# Design review of a minibinder against EssD

The starting design is an 86-residue minibinder that lays two helices, joined by a loop, along a largely helical stretch of the prophage lysis protein S homolog EssD.

Target: MKSMDKLTTGVAYGTSAGSAGYWFLQLLDKVTPSQWAAIGVLGSLVFGLLTYLTNLYFKIKEDKRKAARGE

Starting design: SLEALKARKAELHDEIPAVIVTAMTKAIGNVSKVFTAIVKNGPEIPNSTLASAIMDTHNAKVDTIKEPNRLVAELDEVEAEIAAHN

Predicted structure:
């Protein structure tokens, strides 16, 4: 029964990244180097796409705001 | 003709943000499916499956930006025509 308090404290002290870091560390043990490369490439493609779409969205919103103010 | 151009500009100002939100939703859904497949299969996933996922993601990116890009190009043309009218 003593381990519940110790476990909670140990997890908090044992990770600098918290609960999300614990999940990530478990993933590291199960993912091969080639899978890490694929995740990196996929992440880069999607991040670039979302960045592009976000910039475009705000460009159009600013353009609409200028039109509403009268050219 | 100027009135028609201004009306189209207003339509595009409303349509483009909606199409962009749809494109973002599609991209997030696609990523979620691919990421889940990689994590679920772990080291047992074949390299050919990983390569196919990368190609599918690249092709989905190209396809996803087509409609937003087409509408923005049309907006740029409409704005140029309005400016040239005066």
């Amino acid at each position: 029964m003593k381990s519940m308090d110790k476990l909670t404290t140990g997890v908090a002290y044992g990770t600098s990244a918290g609960s999300a870091g614990y999940w990530f560390l478990q993933l590291l043990d199960k993912v091969t180097p080639s899978q890490w490369a694929a995740i990196g490439v996929l992440g880069s493609l999607v991040f670039g796409l979302l960045t592009y779409l976000t910039n475009l969205y705000f460009k159009i919103k600013e353009d609409k705001r200028k039109a509403a103010r009268g050219e | 003709s100027l009135e028609a151009l201004k009306a189209r500009k207003a339509e595009l100002h409303d349509e483009i943000p909606a199409v962009i939100v749809t494109a973002m939703t599609k991209a997030i859904g696609n990523v979620s499916k691919v990421f889940t497949a990689i994590v679920k299969n772990g080291p047992e996933i074949p390299n050919s499956t990983l390569a196919s996922a990368i190609m599918d993601t690249h092709n989905a990116k190209v396809d996803t930006i087509k409609e937003p890009n087409r509408l923005v190009a049309e907006l740029d043309e409409v704005e140029a025509e309005i400016a040239a009218h005066n």

The binder's first helix sets I16, P17, I20 and M24 against the target's mostly hydrophobic surface from L50 to K61. In its second helix, L50, I54, T57, K61 and I65 follow the target from Q35 to Y52. The loop sits by target Q35, while at the far end binder H13, D14 and E79 face target D63 and K64. All structures and outcomes here are computed predictions, untested by experiment.

1. With L50N and L75I in the binder, the variant ranks lower than the start, which remains the current lead. Binder L50 rests on target Q35 and A38, while L75 only grazes target I60 and D63. The variant cannot be placed reliably, so the cost of a polar residue at 50 is only a possible explanation.

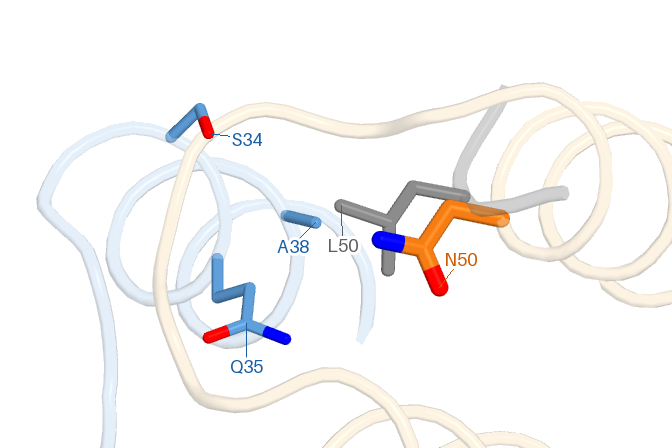
L50N overlaid on the earlier pose near target S34, Q35 and A38, with the old side chain gray, the new one orange and target residues blue. Here and below, any dashes link polar atoms that lie close in one sampled model; the text goes by what most predictions agree on, which may be fewer bonds.

2. P43I with D76P also scores below the start. Binder P43 brushes target K30, T32 and Q35, and D76 has no consistent contact. No dependable pose emerges; proline may disrupt the second helix, but its effect is not isolated.

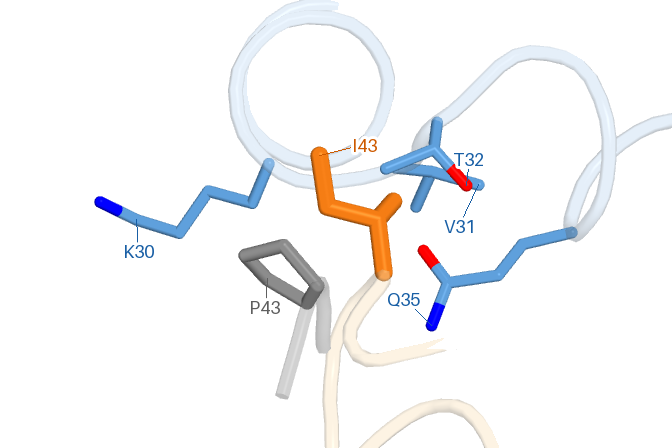
P43I overlaid on the earlier pose, beside target K30, V31, T32 and Q35.

3. M24I and I54T together rank about level with the start and are not kept. Binder I24 retains target L53 but gives up L50 and T54, and threonine at binder position 54 barely reaches target V41 and L42. New contacts from binder I38 and P43 to target A38 and T32 may compensate.

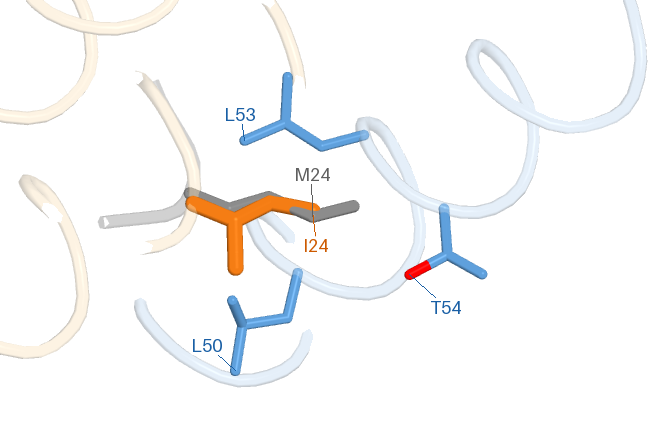
M24I beside target L50, L53 and T54.

4. Paired with G42D, M24I scores below the start. The backbone of binder G42 hydrogen-bonds to target Q35, and the variant gives no trustworthy pose for comparison. Since variant 3 tolerates M24I, suspicion falls on aspartate, which may not suit a loop shape open to glycine.

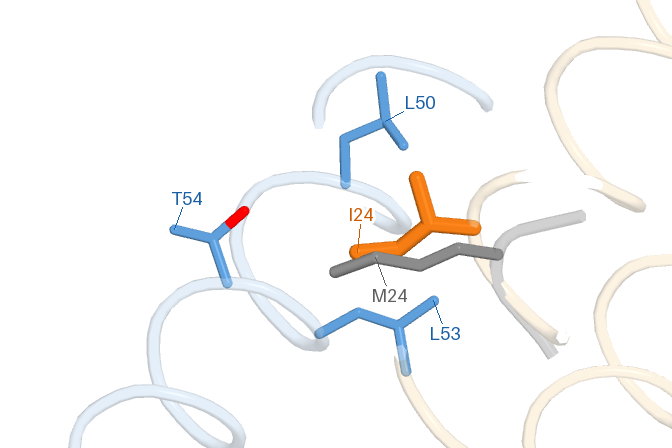
M24I with target L50, L53 and T54.

5. The variant carrying I20Y and V39I ranks lower than the start. Binder I20 nestles among target L53, L56 and Y57, and V39 meets target L27. Larger side chains could crowd either site, though the variant's placement is too uncertain to tell.

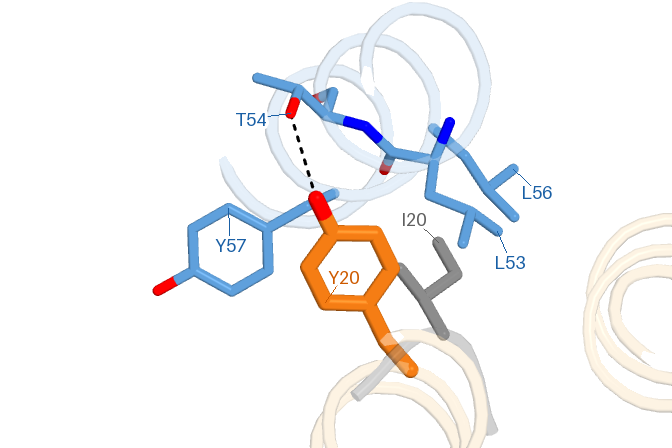
I20Y among target L53, T54, L56 and Y57.

6. K9R with P68S scores above the start and becomes the current lead. Where lysine has no steady partner, binder R9 lies against target A67 and forms a salt bridge with E71. Binder S68 only skims target Y52, L53 and L56, but removing proline may relax the second helix. Binder A27, I38 and T64 also gain contacts, and neither mutation can take sole credit.

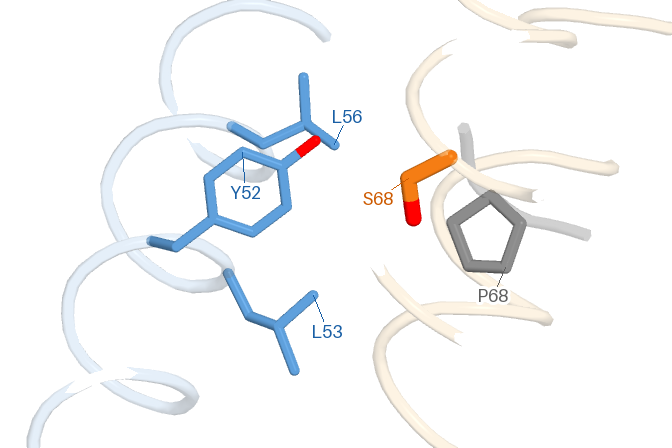
P68S near target Y52, L53 and L56.

7. Adding E79N ranks the design higher, and the mutation is carried forward. Binder E79 holds a negative charge close to target D63, whereas neutral N79 hydrogen-bonds to it. Relieving that repulsion apparently outweighs the loss of salt bridges to target E71 and K64.

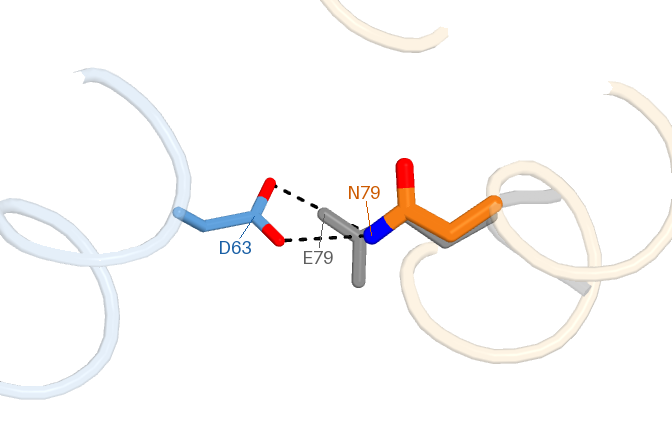
E79N facing target D63.

8. I65L scores on a par with the current lead and is left out. Both isomers lean on target Y52, suggesting that this contact is indifferent to where the side chain branches.

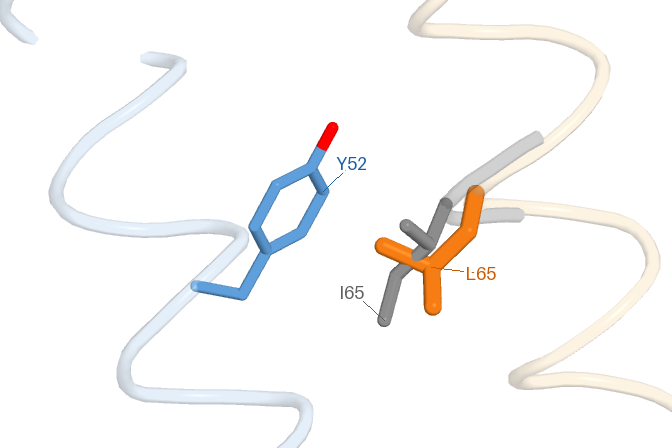
I65L beside target Y52.

9. The P43G variant ranks higher and takes over as the current lead. Proline presses on target K30, while glycine makes only glancing contact with target L27, K30 and V31. A more flexible loop may let the helices settle better, and far from the loop binder K6 gains a salt bridge with target E71.

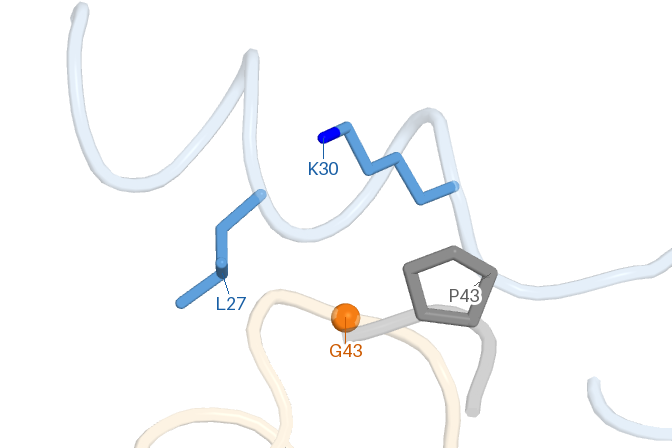
P43G near target L27 and K30, with the old binder overlaid on the new pose.

10. P17D and K61L leave the ranking about unchanged and are not adopted. Binder position 17 trades packing on target I60 for a salt bridge with K64. Leucine at 61 meets target L49 as lysine does, so a hydrocarbon stem may be enough there. Elsewhere, polar contacts are both gained and lost.

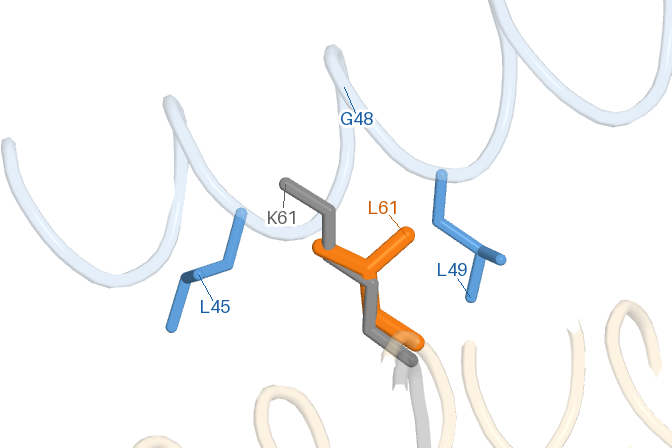
K61L beside target L45, G48 and L49.

11. I16V with I65N scores much like the current lead, which stays. Binder V16 still reaches target L56 and I60, and N65 still lies against target Y52. These preserved contacts suggest room for a smaller residue at 16 and a polar one at 65.

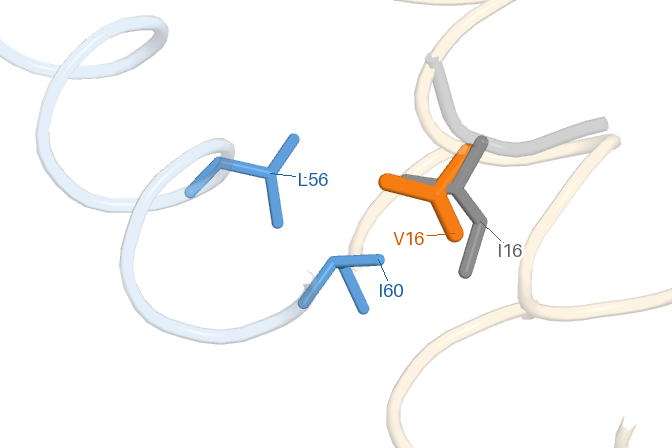
I16V beside target L56 and I60.

12. R9P ranks about the same as the current lead and is set aside. Proline gives up arginine's contact with target A67, and the salt bridge from binder K6 to target E71 disappears. Neither interaction seems essential.

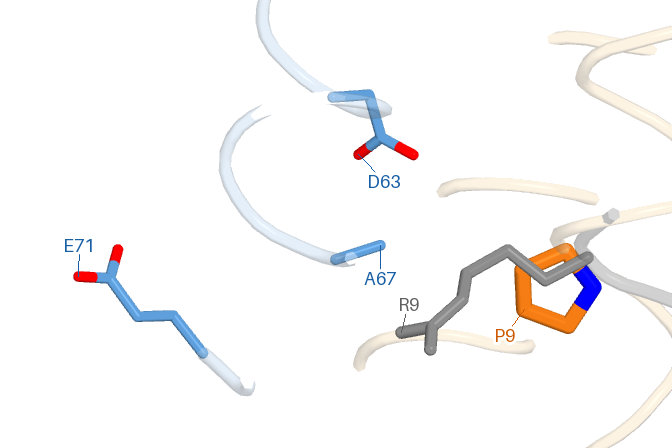
R9P near target D63, A67 and E71.

13. With I54V the score holds about steady, and isoleucine is retained. Binder I54 sits firmly on target A38, V41 and L42, which the shorter valine only brushes. As in variant 3, looser packing here appears tolerable.

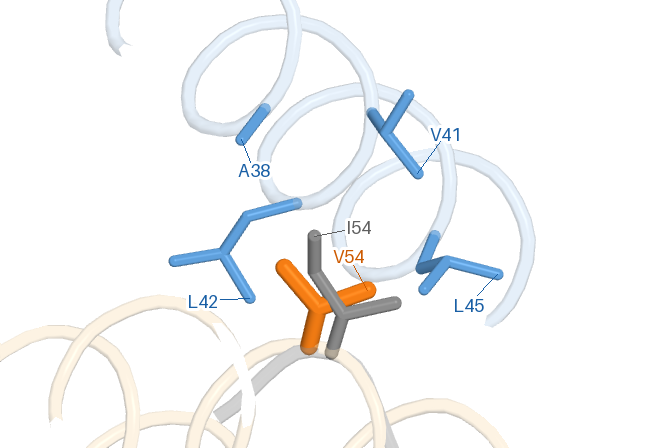
I54V among target A38, V41, L42 and L45.

14. R9K combined with K61M scores below the current lead. Binder position 9 exchanges its contact with target A67 for a salt bridge to D63, and binder M61 covers target G48 as well as L49. Binder M24 loses target L50, but variant 13 does so without penalty, so the contacts do not explain the drop.

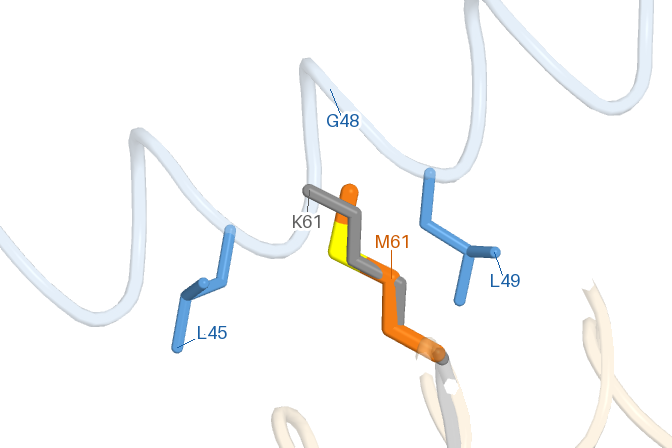
K61M beside target L45, G48 and L49.

15. K6A and A53S rank roughly even with the current lead and are not kept. Alanine at 6 loses the salt bridge to target E71, while either residue at 53 scarcely meets target L42. Binder R9 may compensate by engaging target D63 and the backbone of E71.

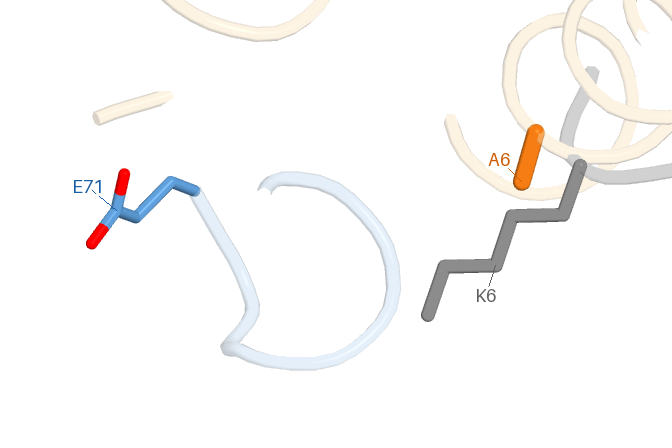
K6A near target E71.

16. R9D scores far below the current lead. Arginine's contact with target A67 gives way to a negative charge near target D63, and binder K6 and P17 lose their respective links to target E71 and I60. Because proline is tolerated at 9, repulsion is a likelier cause than the absence of arginine.

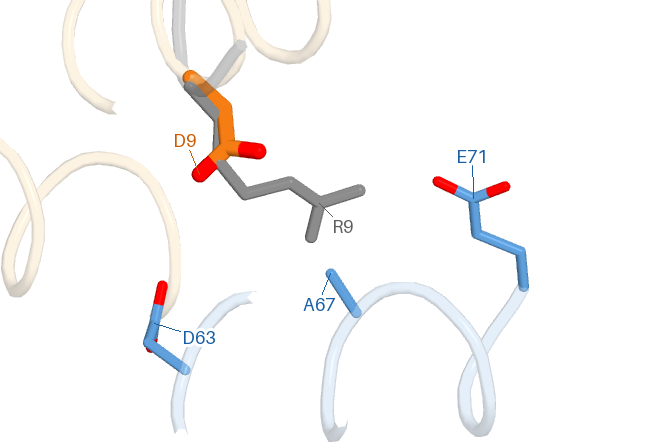
R9D near target D63, A67 and E71.

17. M24I with I38L ranks higher and becomes the current lead. Binder position 24 shifts from target L50 to L53, and position 38 goes from resting on target L27 to lightly touching F24, L27, L28 and V31. The earlier M24I pairs bring no gain, which hints at leucine or the combination, but nothing isolates either and the contacts show no obvious advantage.

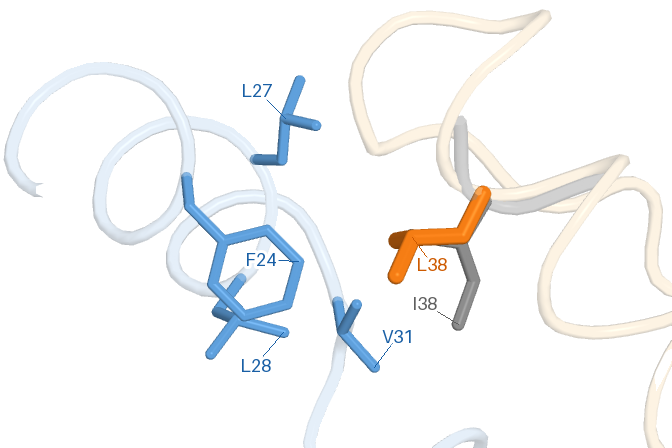
I38L among target F24, L27, L28 and V31.

18. The T57V variant ranks lower than the current lead. Valine keeps threonine's contacts with target L42 and L45 and adds V46, while binder A53 gains target L42. That extra packing does not account for the result; the lost hydroxyl may matter to the binder's own structure.

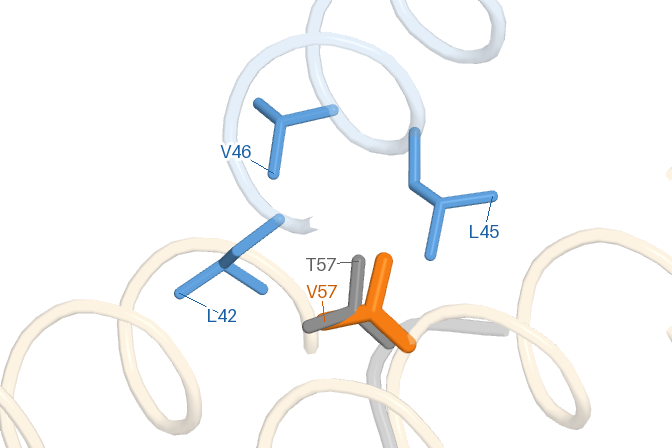
T57V beside target L42, L45 and V46.

The best design overall is variant 17, which carries K9R, M24I, I38L, P43G, P68S and E79N. It ranks far higher than the start, and its interface is predicted with confidence.

Final design: SLEALKARRAELHDEIPAVIVTAITKAIGNVSKVFTALVKNGGEIPNSTLASAIMDTHNAKVDTIKESNRLVAELDEVNAEIAAHN

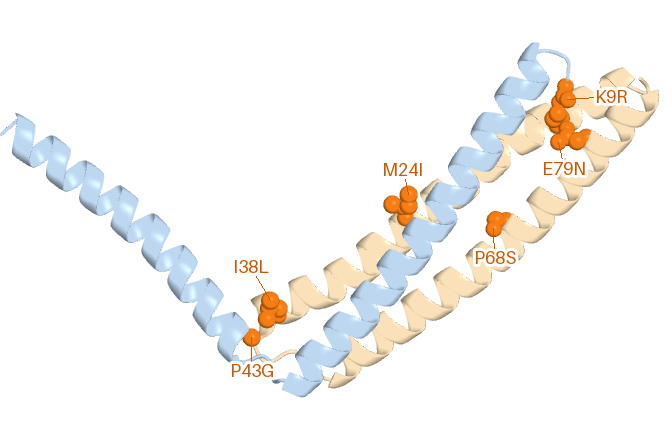
The final complex, with the target pale blue, the binder pale orange and side chains that differ from the start as orange spheres.

The predictions favor a hydrophobic core with well-placed polar partners. Binder I16, P17, I20, A23 and I24 cover target L53, L56, Y57 and I60, while binder L50, I54, T57, K61 and T64 track the target from Q35 to L49. Hydrogen bonds run from binder I45 and N47 to target Q35, from binder S68 and N69 to target Y52, and from binder H13 and N79 to target D63. Binder D76 forms a salt bridge with target K59.

On the binder, the favored choices are neutral asparagine at 79, flexible glycine at 43 and threonine over valine at 57, with R9 plus S68 and I24 plus L38 supported as pairs. Positions 16, 54 and 65 accept modest changes. The clearest thing to avoid is an acidic residue at 9 or 79, near target D63. On weaker evidence from paired mutations, the predictions also disfavor a bulky aromatic at binder position 20, aspartate at 42, a polar residue at 50 and proline within the second helix.